Client: The target is Coenzyme PQQ synthesis protein D (PqqD) from Actinomycetota: MSEGTGKSIRLRQGAVTWHEADGEVIALDLQSSDYLGVNPAGAALWTRLVDGATEAELIETLRSRYELDHERAAADVKSFLGEARTRGLLEE

The starting nanobody, numbered sequentially along its chain, is: QLQLVESGGGLVQAGGSMRLSCAASGTISDYSVGWHRQAPGKQRELVAKISGFMTSYDDSVKGRFTISRDNTKNTVYLQMNSLKVEDTAVYYCAARDEDDEDKIYWGQGTQVTVSS

This is the structural model for those sequences.
Amino acid sequence: MSEGTGKSIRLRQGAVTWHEADGEVIALDLQSSDYLGVNPAGAALWTRLVDGATEAELIETLRSRYELDHERAAADVKSFLGEARTRGLLEE
Amino acid sequence: QLQLVESGGGLVQAGGSMRLSCAASGTISDYSVGWHRQAPGKQRELVAKISGFMTSYDDSVKGRFTISRDNTKNTVYLQMNSLKVEDTAVYYCAARDEDDEDKIYWGQGTQVTVSS
Repeated sequence: MSEGTGKSIRLRQGAVTWHEADGEVIALDLQSSDYLGVNPAGAALWTRLVDGATEAELIETLRSRYELDHERAAADVKSFLGEARTRGLLEE
Repeated sequence: QLQLVESGGGLVQAGGSMRLSCAASGTISDYSVGWHRQAPGKQRELVAKISGFMTSYDDSVKGRFTISRDNTKNTVYLQMNSLKVEDTAVYYCAARDEDDEDKIYWGQGTQVTVSS
């Protein structure tokens, strides 16, 4: 069974409130009251996580939008999800 | 061992703009990269951080400074707009391995001087 295939990943309810501005996401971490910015590549992934997406779907989002090869897109998704997990933004 | 080299500093008039670059000797996509600054007589402070496409800023620079990363060039940038005399400092780039906090790499710094 491939890791992450079929598993939906999504933003944890109550972790953050957010809006889009100029192709980016501006989010307020509701526990810390800190703001964080998400650049355009991350915003594309962020908006998928609102409704839920598998890791494979996130990878394809970057590949189609930025014409990246699979290995680069996978590394970028891993880094994005890692930071989101570190900040407690993802549903467990 | 990752090496970081800052560039782009110099003298600028208040209200002006400047872009700093932090070039890394290797892949930095798995690192948390931050810009820190140290003004004379003050402690070094984190002003901007980028990790996993996410950014955060110290309140003193929000809306004026923008951090970005180009992983194909292993370079992190700090765009500084609406500069104030209070922004005068040596600016340092730092990269922290997200899996090992003991692995923090620093550049040598670049001087930014904002004249009134």

Consultant: Every structure and outcome here comes from a computed prediction, with nothing measured in a lab.

Client: The first step is S51→G, in the binder's CDR2 loop. Is this variant a stronger binder than the starting design?

Consultant: Yes, it is predicted to be far stronger, and it becomes the incumbent, the design that further substitutions build on. Serine rests against target E83 and hydrogen bonds to it, while glycine hardly reaches it. The binder shifts, and its G52 gains backbone hydrogen bonds to target N39 and E83. Its F53 trades packing against target N39 and L45 for S79. Removing the side chain probably lets the loop settle into a better fit.

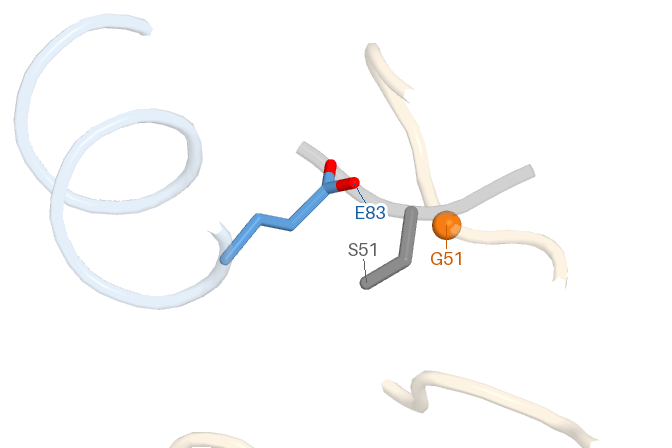
Binder S51→G beside target E83, with the old side chain in gray, the new residue in orange and the target in blue. Each close-up shows one of several predicted models, with close polar atoms joined by dashes; the text counts only contacts that most of the models share.

Client: Is binding diminished with F53→M and Y57→Q together, both in CDR2?

Consultant: Yes, predicted binding is diminished. Methionine keeps much of the ring's site, including target A41, G42 and F80, but loses S79 and E83. Binder G52 and M54 also lose backbone hydrogen bonds. Glutamine preserves the backbone pairing with target Y35 and adds packing there. The missing ring at 53 is a plausible cause, though the two effects cannot be separated.

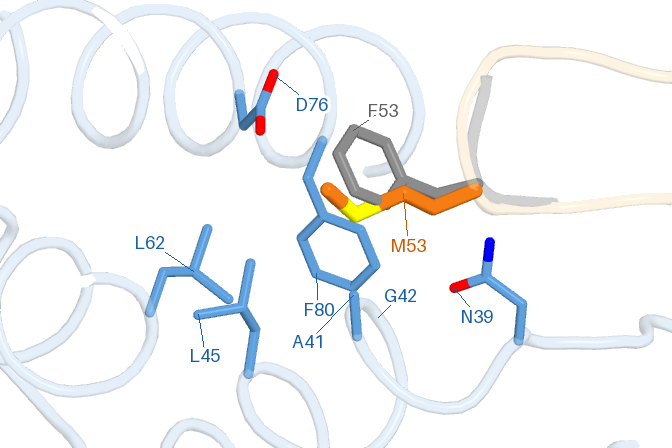
Binder F53→M among target N39, A41, G42, D76 and F80.

Client: Judge the variant with S32→I in CDR1, G52→N and M54→E in CDR2, and E98→T in CDR3: does binding drop?

Consultant: Yes, it drops steeply in the prediction, and no reliable bound arrangement emerges. Binder M54 normally lies against a largely hydrophobic patch that includes target L36, V38, F80 and L89. Burying a negative charge there, next to target E83, is probably costly, although the other substitutions may contribute.

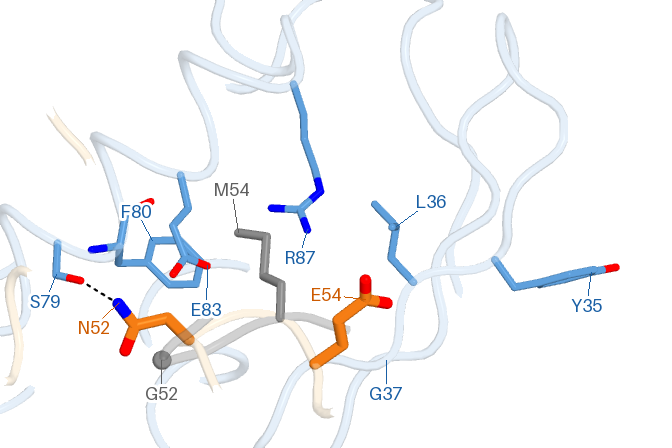
Binder M54→E and G52→N near target L36, S79, F80, E83 and R87.

Client: Is the G51→N variant a stronger binder than the incumbent?

Consultant: No, it is predicted to be far weaker, with no trustworthy placement on the target. Glycine only grazes target E83, and it outperforms both serine and asparagine. That suggests there is little room for a side chain where this loop passes the target's helix.

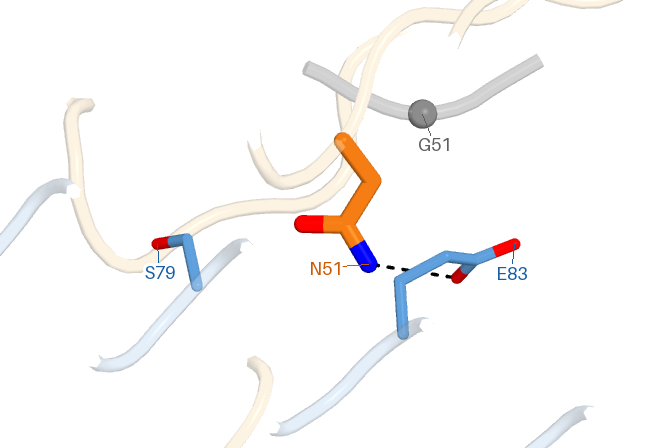
Binder G51→N beside target S79 and E83.

Client: Is binding diminished with S56→R, further along CDR2?

Consultant: Yes, modelled binding is greatly diminished. Serine lies against target L36 and hydrogen bonds to R87. Arginine keeps the L36 contact and forms a salt bridge with target D34, but gives up the bond to R87. A bulky positive group so near the target's own arginine may cost more than the salt bridge returns.

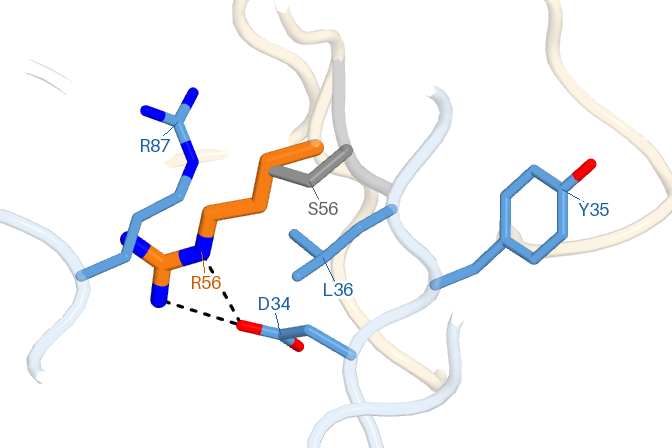
Binder S56→R with target D34, Y35, L36 and R87.

Client: Judge Y57→K, one position over: does binding drop?

Consultant: Yes, it is predicted to drop. Tyrosine and lysine both make a backbone-to-backbone hydrogen bond with Y35 on the target's strand, so the contacts do not explain the loss.

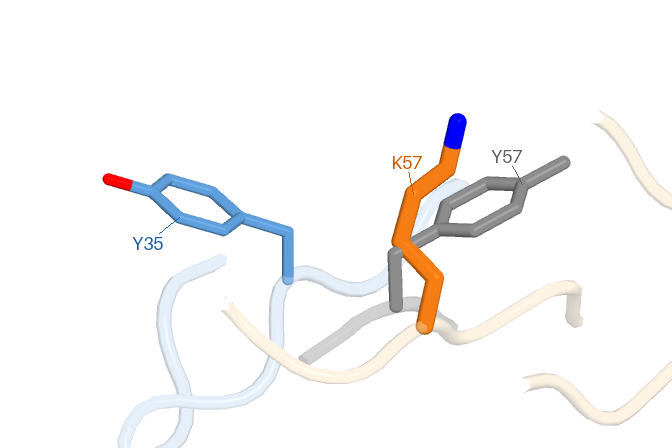
Binder Y57→K beside target Y35.

Client: Does combining S32→H, F53→R, M54→I and Y57→N give a stronger binder?

Consultant: No, a much weaker one is predicted, with no dependable model of the complex. In the incumbent, F53 and M54 both lie against target F80 and E83, and this step replaces them together. Exchanging the ring for a charged arginine could be disruptive, but no single substitution can be blamed.

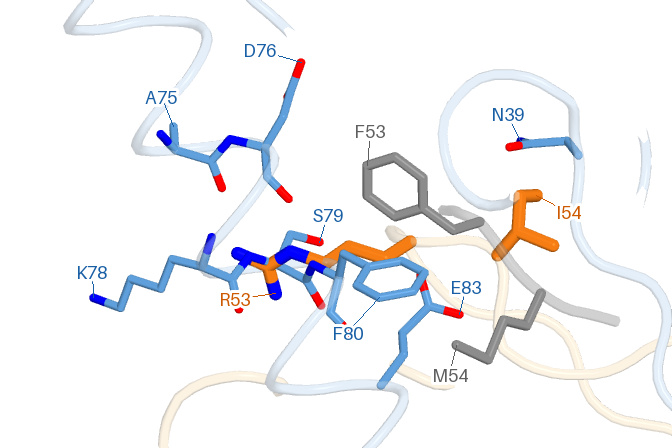
Binder F53→R and M54→I, laid onto the incumbent's pose, near target N39, D76, F80 and E83.

Client: Is binding diminished in the F53→Y variant?

Consultant: No, predicted binding is about the same, so the incumbent keeps F53. Tyrosine retains the ring's contacts with target A41, G42, S79, F80 and E83, and replaces packing against D76 with a hydrogen bond to its backbone. The site seems to accommodate the hydroxyl without rewarding it.

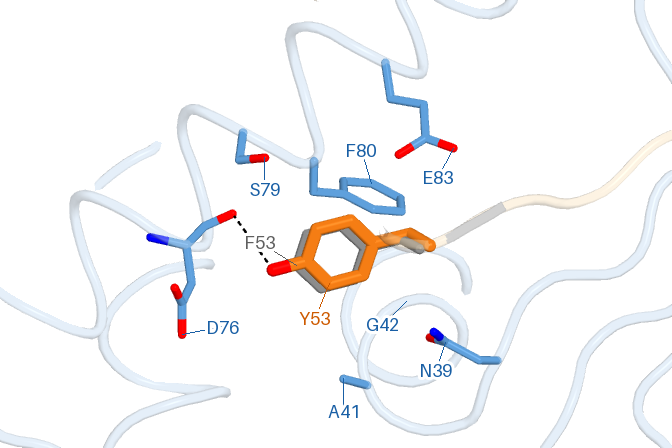
Binder F53→Y among target A41, G42, D76, S79, F80 and E83.

Client: Judge F53→L: does binding drop?

Consultant: Yes, computed binding drops. Leucine still reaches target G42 and F80, but no longer packs against A41, D76, S79 or E83, and the loop's backbone hydrogen bonds to E83 disappear. New salt bridges, from binder K49 to target E83 and binder D99 to target K78, do not make up the difference. Hydrophobicity alone apparently cannot replace a broad, flat ring.

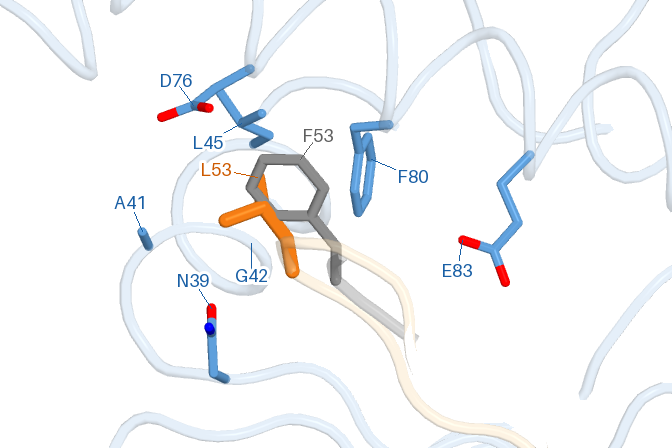
Binder F53→L among target N39, A41, G42, F80 and E83.

Client: Is a variant carrying S32→K, M54→W, S56→Y and Y57→K stronger than the incumbent?

Consultant: No, it is expected to be far weaker, and its position on the target becomes uncertain. Binder M54 and S56 both normally contact target L36 and R87. Large rings at both positions may crowd that surface, and Y57→K is already unfavorable alone, but their shares in the loss are unknown.

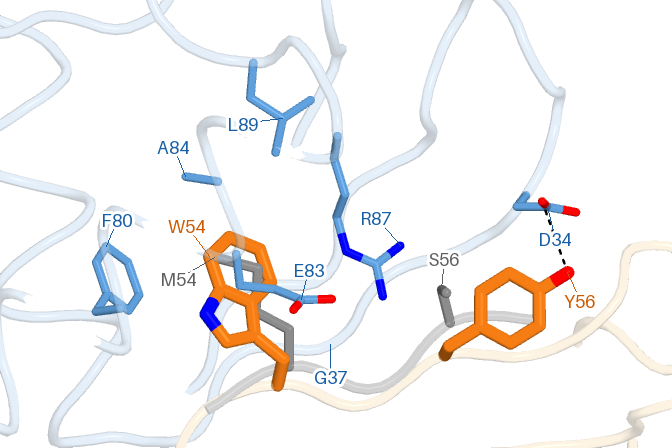
Binder M54→W and S56→Y near target D34, F80, E83, R87 and L89.

Client: Is binding diminished with F53→V?

Consultant: Yes, it is sharply diminished in the prediction. Valine keeps the backbone pairing with target N39 and touches G42 and F80, but loses A41, D76, S79 and E83. Binder G52 also loses its bond to target N39. Shorter than leucine or methionine, and branched next to the backbone, valine probably fills the site even less well.

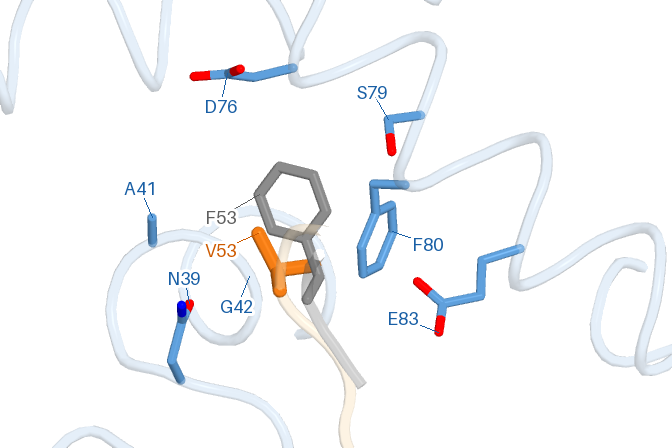
Binder F53→V among target N39, G42, D76, S79 and F80.

Client: Judge G52→N on its own: does binding drop?

Consultant: No, predicted binding climbs, and this becomes the incumbent. Asparagine keeps the backbone hydrogen bonds to target N39 and E83, and its side chain adds one to S79. That extra link to the helix probably explains the gain. Its earlier appearance alongside M54→E shows how a losing combination can hide a useful substitution.

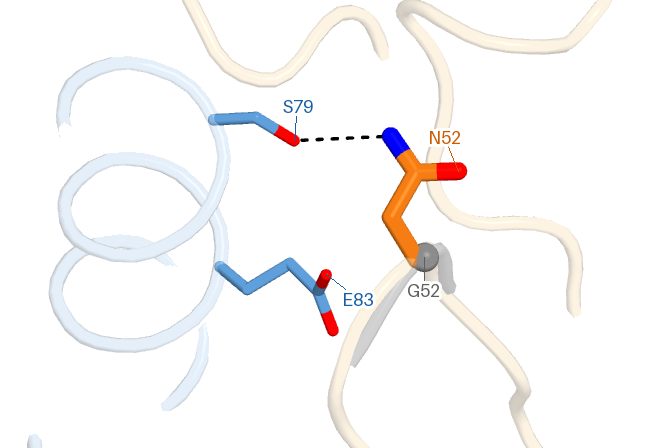
Binder G52→N beside target S79 and E83.

Client: Is the variant with F53→V and S56→D a stronger binder than this new incumbent?

Consultant: No, it is modelled as far weaker. Valine loses the ring's packing against target A41, G42, D76 and S79. Aspartate forms a salt bridge with target R87, but leaves L36 and sits near the similarly negative D34. Valine alone causes a large loss in the previous incumbent, so aspartate's own effect is unclear.

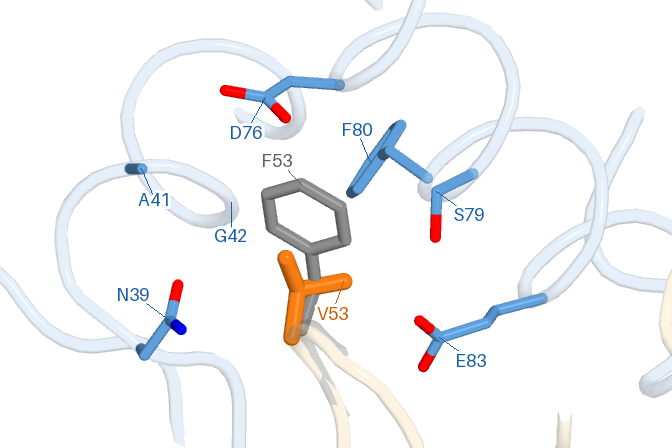
Binder F53→V with target N39, A41, G42, F80 and E83.

Client: Is binding diminished with G51→N and T55→N in CDR2, plus E98→K and E101→D in CDR3?

Consultant: Yes, predicted binding is heavily diminished. The binder shifts, forming salt bridges from its K98 to target D76 and its D30 to target R72. Binder N55 still pairs with target G37, while binder N51 and D101 make no lasting contact. Meanwhile, binder N52 loses its bonds to target S79 and E83. G51→N is a likely contributor, given its earlier effect alone.

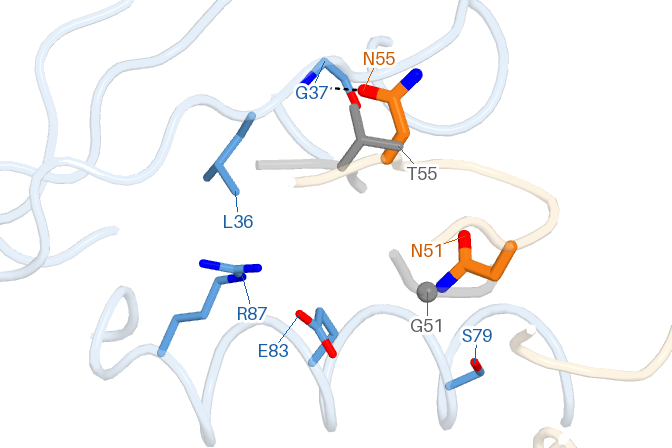
Binder T55→N and G51→N near target L36, G37, S79 and E83.

Client: Judge M54→I together with R96→E in CDR3: does binding drop?

Consultant: No, it climbs in the prediction, and both substitutions enter the incumbent. Isoleucine keeps methionine's packing against target L36, V38, F80, E83 and R87, loses A84 and L89, and gains a backbone hydrogen bond to R87. Binder position 96 only brushes target T86 before and after. The visible change is at 54, but the charge reversal could act over a distance, so the credit stays with the pair.

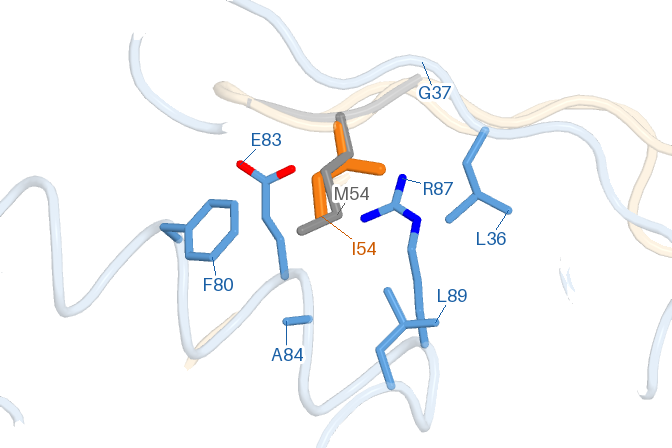
Binder M54→I among target L36, F80, E83, A84, R87 and L89.

Client: Do K49→W, I50→Y, G51→R and E98→Q make a stronger binder?

Consultant: No, the prediction is far weaker binding, without a credible docked arrangement. The incumbent's residues 49 to 51 lie near target R87, and all become bulkier. Arginine at 51 is especially suspect, since it brings size and positive charge to an apparently tight spot, though this step does not isolate it.

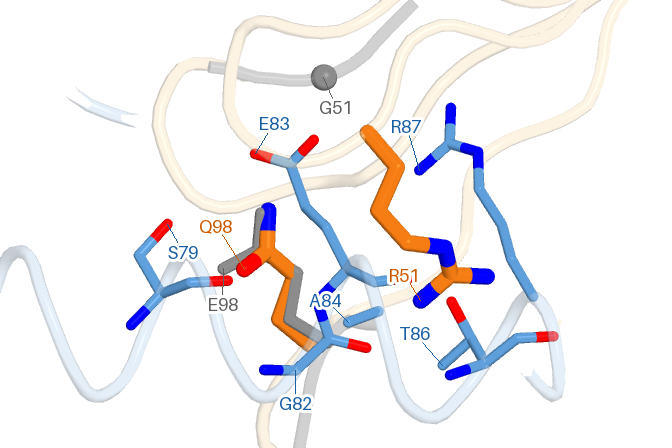
Binder E98→Q and G51→R, laid onto the incumbent's pose, near target S79, E83, T86 and R87.

Client: Is binding diminished in the F53→K variant?

Consultant: Yes, it is expected to be diminished. Lysine's long chain lies against target N39, A41, G42 and F80, and its tip forms a salt bridge with D76. Packing against target S79 and E83 is lost, however. The charge pair seems to be worth less than the ring's wider coverage.

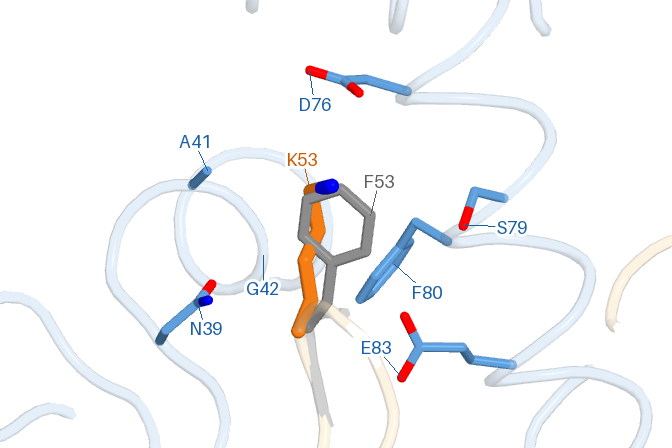
Binder F53→K among target A41, G42, D76, S79, F80 and E83.

Client: Judge F53→N with I54→D: does binding drop?

Consultant: Yes, modelled binding drops a long way, and the binder can no longer be placed with confidence. Both hydrophobic side chains against target F80 become small and polar, and one brings a negative charge toward target E83. Together they probably remove the interface's hydrophobic core.

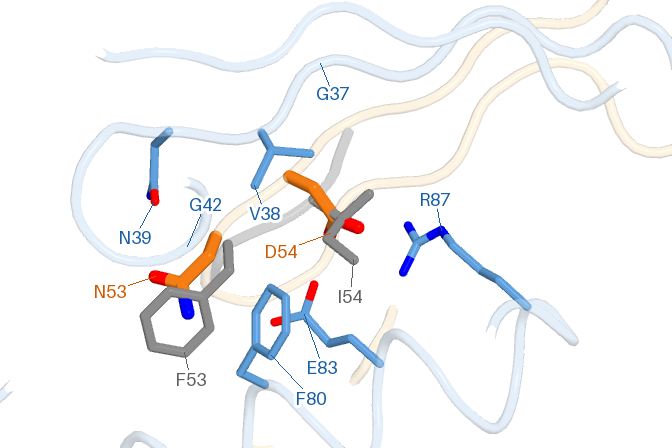
Binder F53→N and I54→D, laid onto the incumbent's pose, near target V38, N39, F80 and E83.

Client: Is the variant with S32→Q in CDR1 and E98→I, D99→L and E101→P in CDR3 stronger than the incumbent?

Consultant: Yes, it is predicted to be stronger, and it takes over as incumbent. Where serine only skims target E83, glutamine rests against it and hydrogen bonds to target T86 and R87. Binder I98 gives up a hydrogen bond to target S79, but removes a negative charge near E83 and packs along S79, G82 and E83. Binder L99 and P101 turn faint contacts into packing against target K78 and T86, respectively. Fuller coverage of the helix and less repulsion may both help, but no substitution can be singled out.

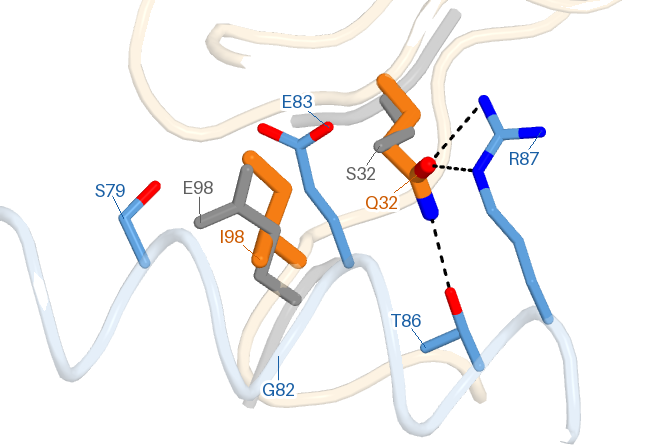
Binder E98→I and S32→Q beside target S79, G82, E83, T86 and R87.

Client: Which design is best overall?

Consultant: This incumbent, which has a confidently modelled interface and is predicted to bind far better than the start. It carries S32→Q, S51→G, G52→N, M54→I, R96→E, E98→I, D99→L and E101→P.

Its sequence is: QLQLVESGGGLVQAGGSMRLSCAASGTISDYQVGWHRQAPGKQRELVAKIGNFITSYDDSVKGRFTISRDNTKNTVYLQMNSLKVEDTAVYYCAAEDILDPDKIYWGQGTQVTVSS

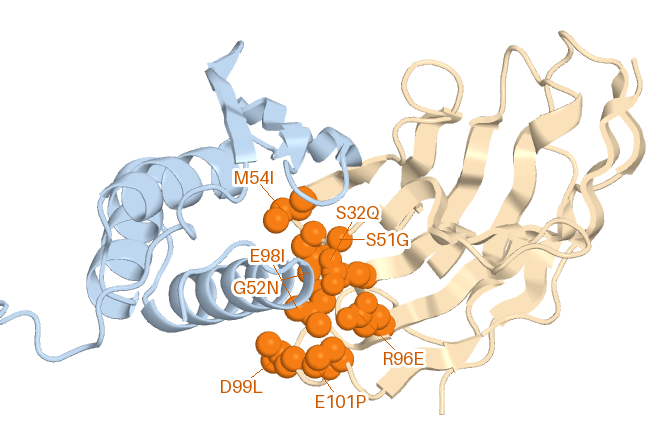
The final complex, with the target in pale blue, the binder in pale orange and side chains that differ from the start as orange spheres.

Client: What does this target want from a binder?

Consultant: The predictions favor an interface carried by CDR2, with the backbone of binder positions 53, 55 and 57 pairing with target N39, G37 and Y35. They favor glycine at 51, apparently for room, and asparagine at 52 to reach target S79. Position 53 does best with phenylalanine or tyrosine, spanning target A41, G42, S79, F80 and E83. Position 54 suits a medium-sized hydrophobic side chain, isoleucine or methionine, against target L36, V38 and F80. Serine at 56 and tyrosine at 57 are worth keeping. Around this core, glutamine at 32 and nonpolar residues at 98, 99 and 101 are favored as a group along the target's helix.

The predictions argue against a side chain at 51, a nonaromatic residue at 53, arginine at 56 and lysine at 57. Acidic residues at 54 also look unfavorable, though they appear only in combinations. Avoid trading close packing or backbone hydrogen bonds for a salt bridge, since every variant here that gains one is predicted to bind more weakly.